# Mutations in a minibinder modelled against a VapC family toxin

The binder covers a surface made of helical segments, their adjoining loops and the nearby strand residues. This surface belongs to a VapC family toxin from a type II toxin-antitoxin system of Armatimonadota, and the sequence shown may be one domain of the protein. The binder is a helical minibinder of 88 residues. None of the designs has been made or assayed, so all structures and binding effects are predictions.

Target sequence: MILHLDTHTFLWFAWGDTRLPVATRNHITDPANTVCVSIVSLWEIALKSSPSKLTVELPLADFFTKNVDGNGFGVLPVTRAHLLAVHGLPFHHRDPLDRLLIAQSLSDSMTFVSGDAQIAAYGVPVLWQ

Starting binder sequence: MSEREKARRVAEKALEALEEIMRAHAGAPEESRSLLKRIKRAILYFYEHPEVLESARELLEKIRAVRDKAPGVEELERKVEEALREVS

Predicted complex (target, then binder):
Amino acid sequence: MILHLDTHTFLWFAWGDTRLPVATRNHITDPANTVCVSIVSLWEIALKSSPSKLTVELPLADFFTKNVDGNGFGVLPVTRAHLLAVHGLPFHHRDPLDRLLIAQSLSDSMTFVSGDAQIAAYGVPVLWQ
Amino acid sequence: MSEREKARRVAEKALEALEEIMRAHAGAPEESRSLLKRIKRAILYFYEHPEVLESARELLEKIRAVRDKAPGVEELERKVEEALREVS
Repeated sequence: MILHLDTHTFLWFAWGDTRLPVATRNHITDPANTVCVSIVSLWEIALKSSPSKLTVELPLADFFTKNVDGNGFGVLPVTRAHLLAVHGLPFHHRDPLDRLLIAQSLSDSMTFVSGDAQIAAYGVPVLWQ
Repeated sequence: MSEREKARRVAEKALEALEEIMRAHAGAPEESRSLLKRIKRAILYFYEHPEVLESARELLEKIRAVRDKAPGVEELERKVEEALREVS
């Protein structure tokens, strides 16, 4: 499978947080799976950590090197196709960043890894224990 | 030694061996290098969180599942087998 982690899933994996279910964690660590994180998720982390809304214990560059590059995660760019896809999404959810992540998963045929039950309404394949 | 301590120690030996293998295969095709990185992702996670393994032997079983798919994984398997014997 090609897995696309939402922002919370990526952070919980990086922190070893038990809010990430064991079965989900096993999918992320399975070498048969390719795992990606969106540049949008990295941008969200940068924005929230700047005003201390999100605590990152390392300098941000080191945090990304360790948790993105160190895990061999692919980084998804935002393309025009992704922007057109998000524009066409039904309005089930107000968070524009989450809508863009969902659009990337649909456009690129990835499985979205998120604990938000409302995501399935968009018709994207969702993985969560 | 507890199963958690055994698993961490075996994972540590696996990481050391894998880093040597990755250096030796720096010139390998992208697909092979990518798989080695994904194997490292798994082993590093188990080193940091050994409680997610039922036993230290589970790590060997996971490595065996990908043995034929990346260069050097057969050597990694042998190193993990050796580490398992040392902690038993």

Each design mutates the running best, initially the starting binder, and is compared with it. Mutations always refer to the binder.

## Design 1: R38E

Binder Arg38, in helix 2, lies against target Pro31 and hydrogen-bonds to its backbone. The predicted outcome of R38E is a large loss of affinity. No reliable complex emerges, and the starting binder is retained. Glutamate is shorter and cannot donate a hydrogen bond to a backbone carbonyl, which may explain the loss.

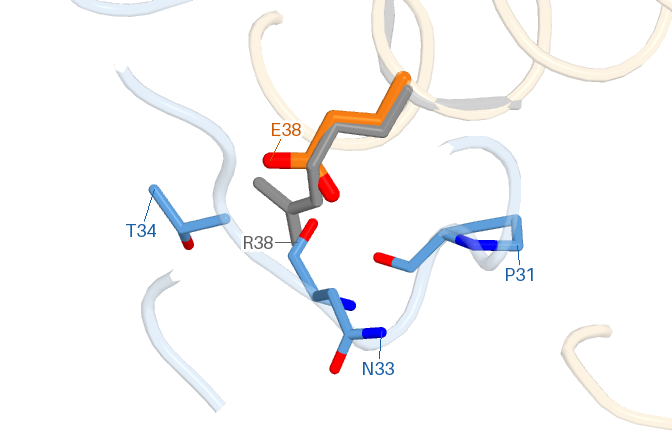
R38E overlaid on the earlier pose near target Pro31, Asn33 and Thr34, with the old side chain gray, the new one orange and target residues blue. Here and below, any dashes link polar atoms that lie close in one sampled model; some don't hold up in repeat predictions, and the text doesn't count them.

## Design 2: L35A+I39T

Binder Leu35 and Ile39, a turn apart in helix 2, both rest on target Pro31. For this binder, L35A+I39T is predicted to be roughly binding-neutral. Ala35 has no persistent target contact and Thr39 only grazes the proline, so full hydrophobic coverage here seems dispensable in this pose. The pair is not adopted.

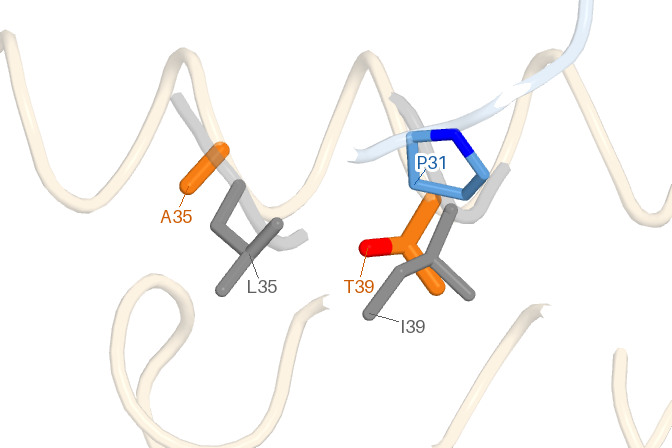
L35A+I39T beside target Pro31.

## Design 3: R41D

Binder Arg41, in helix 2, hydrogen-bonds to the backbones of target Ile28, Asp30, Asn33 and Asn71, and contacts target Val35, Asn71 and Phe73. Checked in silico, R41D looks like a major downgrade. The binder has no dependable placement, and the mutation is dropped. A short, negative aspartate probably cannot replace a long hydrogen-bond donor among backbone carbonyls.

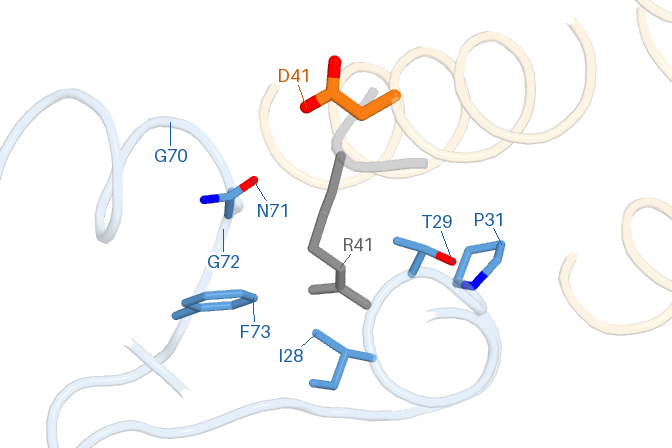
R41D with target Ile28, Thr29, Pro31 and Gly70 to Phe73.

## Design 4: A42L+Y45F

In binder helix 2, Ala42 touches target Thr29, while Tyr45 lies against target Phe13, Arg25 and Thr29 and hydrogen-bonds to Arg25. Predicted binding with A42L+Y45F holds about steady. Leu42 meets target Pro31, and Phe45 meets target Arg25, Asn26 and Thr29. Binder Ser34 gains a hydrogen bond to the backbone of target Gly72, while binder Arg41 loses those to target Asp30 and Asn33. These changes may offset each other, and the starting binder stays.

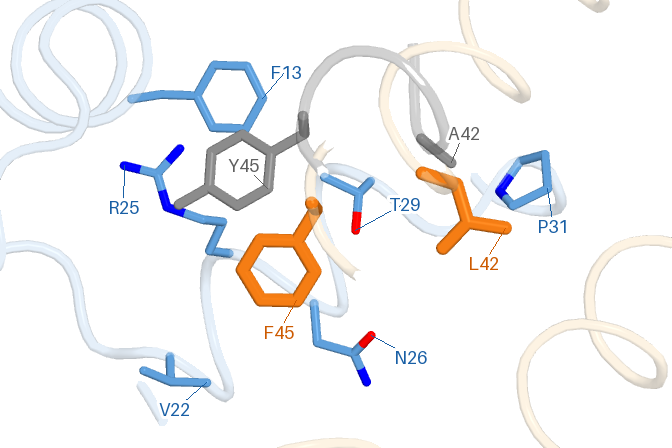
A42L+Y45F with target Phe13, Arg25, Asn26, Thr29 and Pro31.

## Design 5: S34R+Y45R

Binder Ser34, in helix 2, has no persistent target contact, whereas Tyr45 touches target Phe13, Arg25 and Thr29 and hydrogen-bonds to Arg25. S34R+Y45R likely makes the binder much tighter, and it becomes the running best.

The pose shifts. Arg34 lies on target Gly72, and Arg45 contacts target Arg25 and Thr29 and hydrogen-bonds to target Asn26, despite the like charge of Arg25 nearby. Binder Lys37 and Arg38 also reach target Gly72, and Lys37 bonds to the backbone of target Asp69. Binder Arg41 gives up its backbone bonds to target Ile28, Asp30 and Asn33. Closer engagement around target Gly72 may underlie the gain, but this design cannot separate the two mutations.

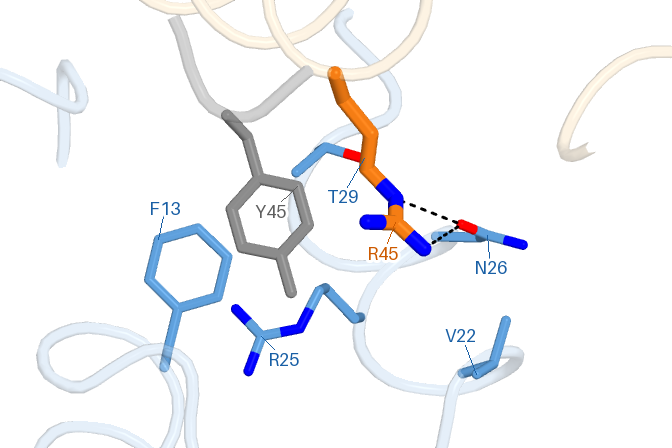
Y45R with target Phe13, Val22, Arg25, Asn26 and Thr29.

## Design 6: L35D+R38I

In the running best, binder Leu35 touches target Pro31. Binder Arg38 contacts target Pro31 and Gly72 and hydrogen-bonds to the backbone of target Asn33. The predicted outcome of L35D+R38I is a large loss of affinity. No credible pose is found, and the pair is discarded. Placing a charge against the proline, removing the arginine's hydrogen bonding, or both could be responsible.

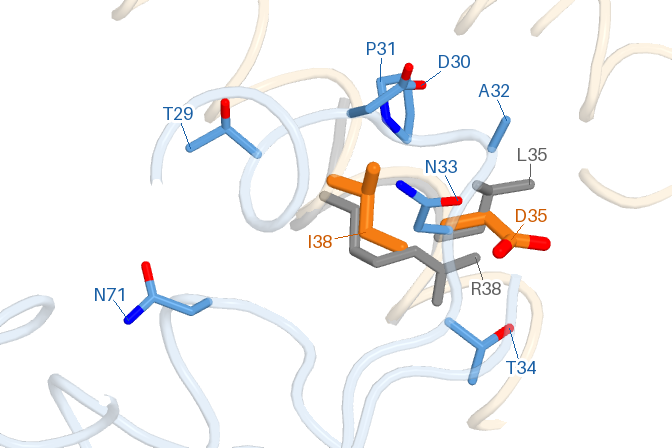
L35D+R38I overlaid on the earlier pose near target Thr29 to Thr34 and Asn71.

## Design 7: R34Q

Binder Arg34 rests on target Gly72. For this binder, R34Q is predicted to hinder binding severely. Gln34 only brushes target Gly72 and Phe73, although binder Arg41 gains contact with target Asn71. Glycine leaves the backbone exposed, and the long arginine, with its flat charged tip, may cover it better than glutamine. This single mutation shows that the predictions depend on Arg34, which is retained.

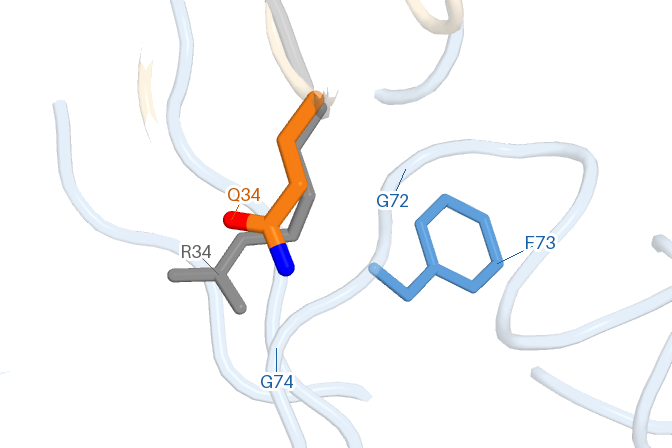
R34Q with target Gly72, Phe73 and Gly74.

## Design 8: K37R

Binder Lys37, in helix 2, hydrogen-bonds to the backbone of target Asp69 and touches target Gly70 and Gly72. Checked in silico, K37R looks like an upgrade, and it becomes the running best.

Arg37 keeps the backbone bond and lies against Asp69 itself. Binder Arg38 gains hydrogen bonds to the backbones of target Ile28 and Asp30 and contact with target Val35, while it and binder Lys62 lose contact with target Pro31. Since the charge is unchanged, the benefit may come from the broader guanidinium group and the resettling of Arg38.

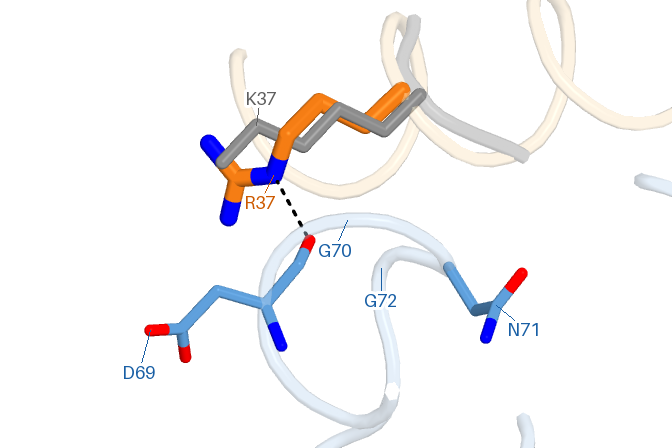
K37R with target Asp69, Gly70, Asn71 and Gly72.

## Design 9: F46R

Binder Phe46, in helix 2, makes no lasting contact with the target. Predicted binding with F46R worsens sharply, so Phe46 stays. Arg46 makes no lasting contact either, but binder Arg38 loses its new links to target Ile28, Asp30 and Val35, and it and binder Lys62 return to target Pro31. The effect appears indirect, perhaps through the packing of the binder's own helices.

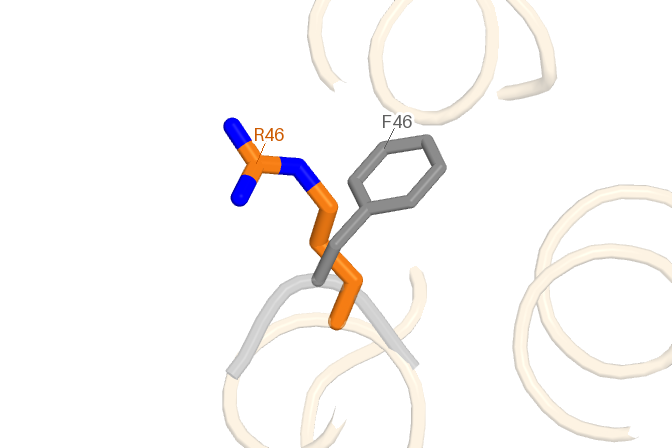
F46R, with no target residue close enough to be drawn.

## Design 10: R41L+V66I

Binder Arg41 now contacts target Gly70 and Asn71 and hydrogen-bonds to Asn71. Binder Val66, in helix 3, touches target Ala32. R41L+V66I likely makes the binder much looser than the running best. The complex is not reliably placed, and the pair is set aside. Leucine cannot supply the side-chain hydrogen bond, though the bulkier Ile66 may also contribute.

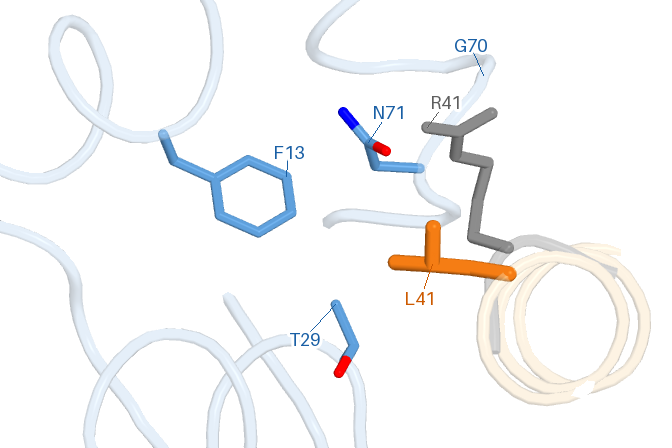
R41L overlaid on the earlier pose near target Phe13, Thr29, Gly70 and Asn71.

## Design 11: F46R+V66I

Binder Phe46 has no stable target contact, and binder Val66 sits against target Ala32. The predicted outcome of F46R+V66I is a large loss of affinity. No convincing pose results, and neither mutation is kept. F46R alone already carries a large penalty, so the effect of V66I remains unresolved.

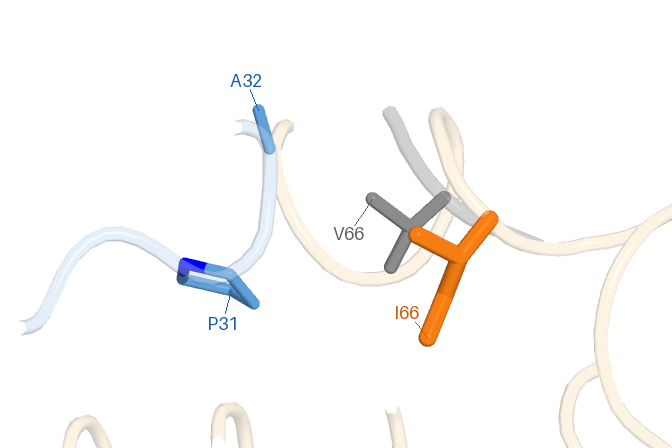
V66I overlaid on the earlier pose near target Pro31 and Ala32.

## Design 12: L36H+R45Y

Binder Leu36, in helix 2, makes no steady target contact. Binder Arg45 touches target Arg25 and Thr29 and hydrogen-bonds to target Asn26. For this binder, L36H+R45Y is expected to be about binding-neutral, and the running best stands.

His36 also stays clear of the target, while Tyr45 touches Arg25 and Thr29 and hydrogen-bonds to Arg25. Binder Lys62 regains target Pro31, and binder Arg34 loses target Gly74. Position 45 seems to accept either side chain, which suggests that the earlier gain owes more to S34R than to Y45R.

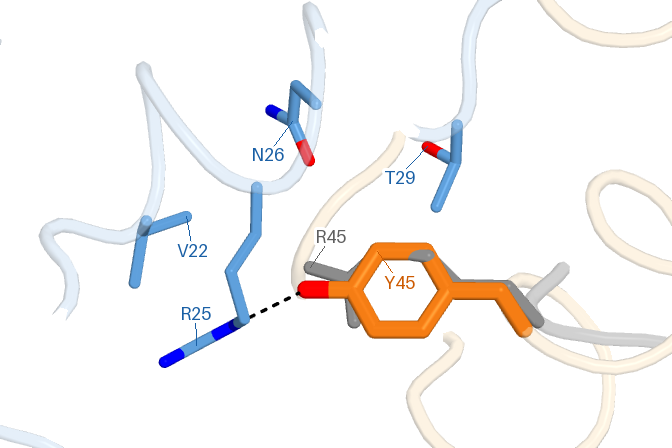
R45Y with target Val22, Arg25, Asn26 and Thr29.

## Design 13: R37Q+R45Y

Binder Arg37 lies against target Asp69 and bonds to its backbone, while binder Arg45 contacts target Arg25, Asn26 and Thr29. Checked in silico, R37Q+R45Y looks like a major downgrade and is not adopted.

Gln37 merely skims target Asp69, Gly70 and Gly72, and Tyr45 touches target Arg25 and Thr29 without a hydrogen bond. Binder Arg34 loses target Gly74, and binder Arg38 loses its backbone bonds to target Ile28 and Asp30. Because R45Y is tolerated alongside L36H, the shorter, uncharged Gln37 is the likelier cause.

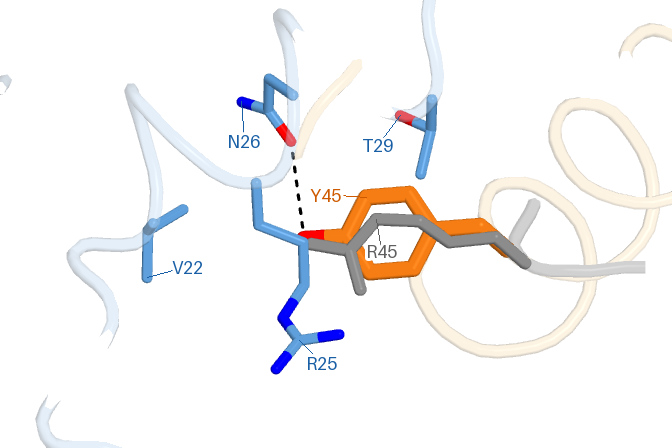
R45Y with target Val22, Arg25, Asn26 and Thr29.

## Design 14: I39F+V52S

Binder Ile39 rests on target Pro31, and Val52, in a binder loop, grazes target Asn26. Predicted binding with I39F+V52S worsens greatly. No trustworthy pose is obtained, and the pair is dropped. Phenylalanine may crowd the proline, or serine may disturb the binder loop, but the two effects cannot be separated.

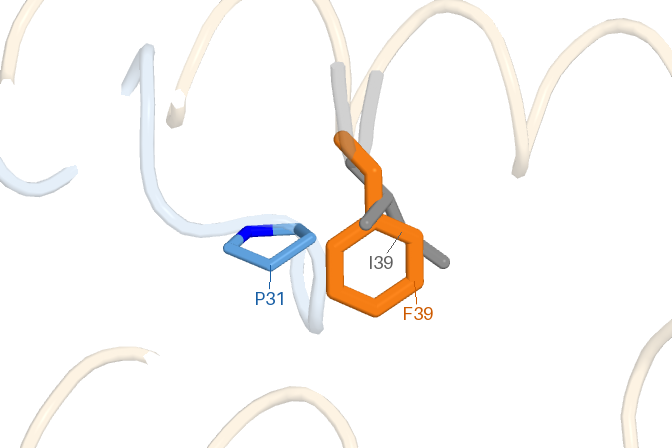
I39F beside target Pro31.

## Design 15: R37K+R41H

Binder Arg37 hydrogen-bonds to the backbone of target Asp69, and binder Arg41 contacts target Gly70 and hydrogen-bonds to target Asn71. R37K+R41H likely makes the binder much looser, so both arginines stay.

Lys37 only brushes target Asp69, Gly70 and Gly72. His41 keeps a bond to Asn71 and touches target Phe13, but binder Arg38 loses its bond to the Asn71 backbone. Undoing K37R probably explains part of the loss, and the shorter histidine may add to it.

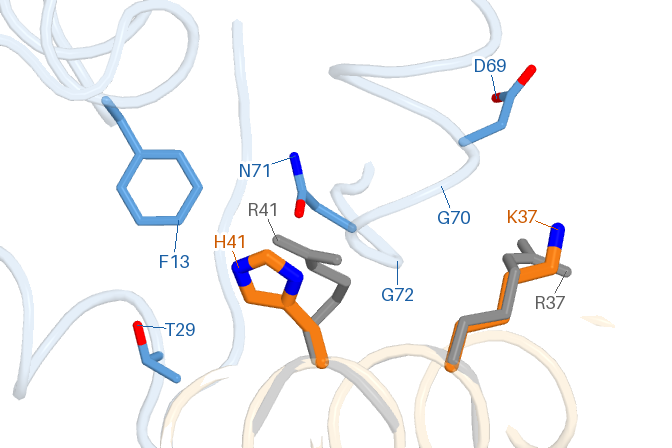
R37K+R41H with target Phe13, Thr29 and Asp69 to Gly72.

## Design 16: A42K+V52A

Binder Ala42 now sits against target Pro31, and binder Val52 lightly touches target Asn26. The predicted outcome of A42K+V52A is a large loss of affinity. The binder finds no reliable pose, and the pair is discarded. Leucine is tolerated at position 42 in the starting background, so lysine's charge or the shifted pose may matter more than size alone. The loss of Val52 could also be responsible.

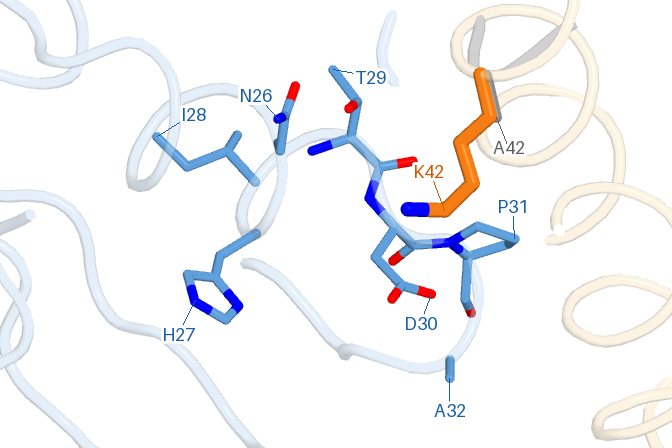
A42K overlaid on the earlier pose near target Asn26 to Ala32.

## Design 17: R41N

Binder Arg41 lies against target Gly70 and Asn71 and hydrogen-bonds to Asn71. For this binder, R41N is predicted to hinder binding, and it is not kept. Asn41 bonds to Asn71 and to the Gly70 backbone, but binder Arg38 loses its bond to the Asn71 backbone, as it does with R37K+R41H. Hydrogen bonding at position 41 therefore seems insufficient by itself, and arginine's length may help support its neighbour.

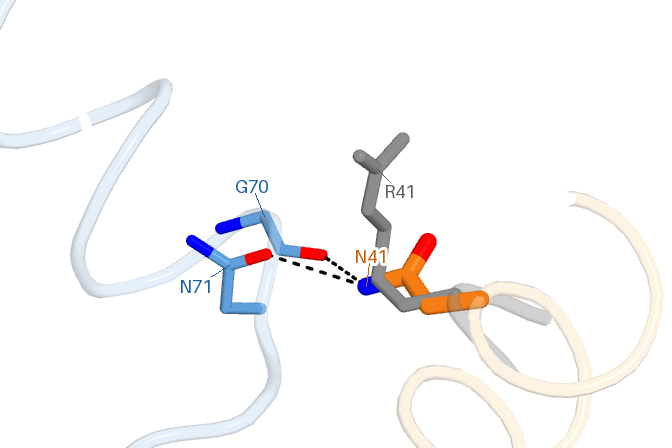
R41N with target Gly70 and Asn71.

## The resulting binder: S34R+K37R+Y45R

The best design overall is design 8. It has a confidently modelled interface and is predicted to bind much more tightly than the starting binder.

Final binder sequence: MSEREKARRVAEKALEALEEIMRAHAGAPEESRRLLRRIKRAILRFYEHPEVLESARELLEKIRAVRDKAPGVEELERKVEEALREVS

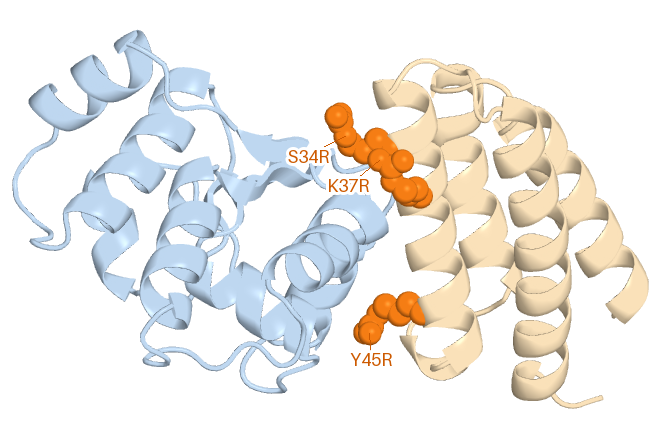
The whole final complex, with the target pale blue, the binder pale orange and the side chains that differ from the start as orange spheres.

## What this target wants from a binder

The predictions favor a row of arginines on binder helix 2, largely addressing exposed target backbone. Arg34 covers target Gly72 and Gly74, and Arg37 engages target Asp69. Arg38 hydrogen-bonds to the backbones of target Ile28, Asp30, Asn33 and Asn71, while Arg41 contacts target Gly70 and Asn71. Shape appears to matter along with charge, since lysine is predicted to serve less well at position 37.

Around this row, binder Leu35, Ile39 and Ala42 give nonpolar cover to target Pro31, although smaller residues at 35 and 39 are tolerated in the starting pose. In helix 3, binder Lys62 forms a salt bridge with target Asp30 and Val66 touches target Ala32, but neither contribution is isolated. Binder position 45 appears to accept arginine or an aromatic ring against target Arg25 and Thr29.

The predictions disfavor acidic residues at binder positions 38 and 41, shorter replacements for the arginines at 34, 37, 38 and 41, and arginine in place of Phe46, even though that residue has no steady target contact. Charged or aromatic residues facing target Pro31, and substitutions of binder Val52 or Val66, also warrant caution, though the evidence for these comes only from paired mutations.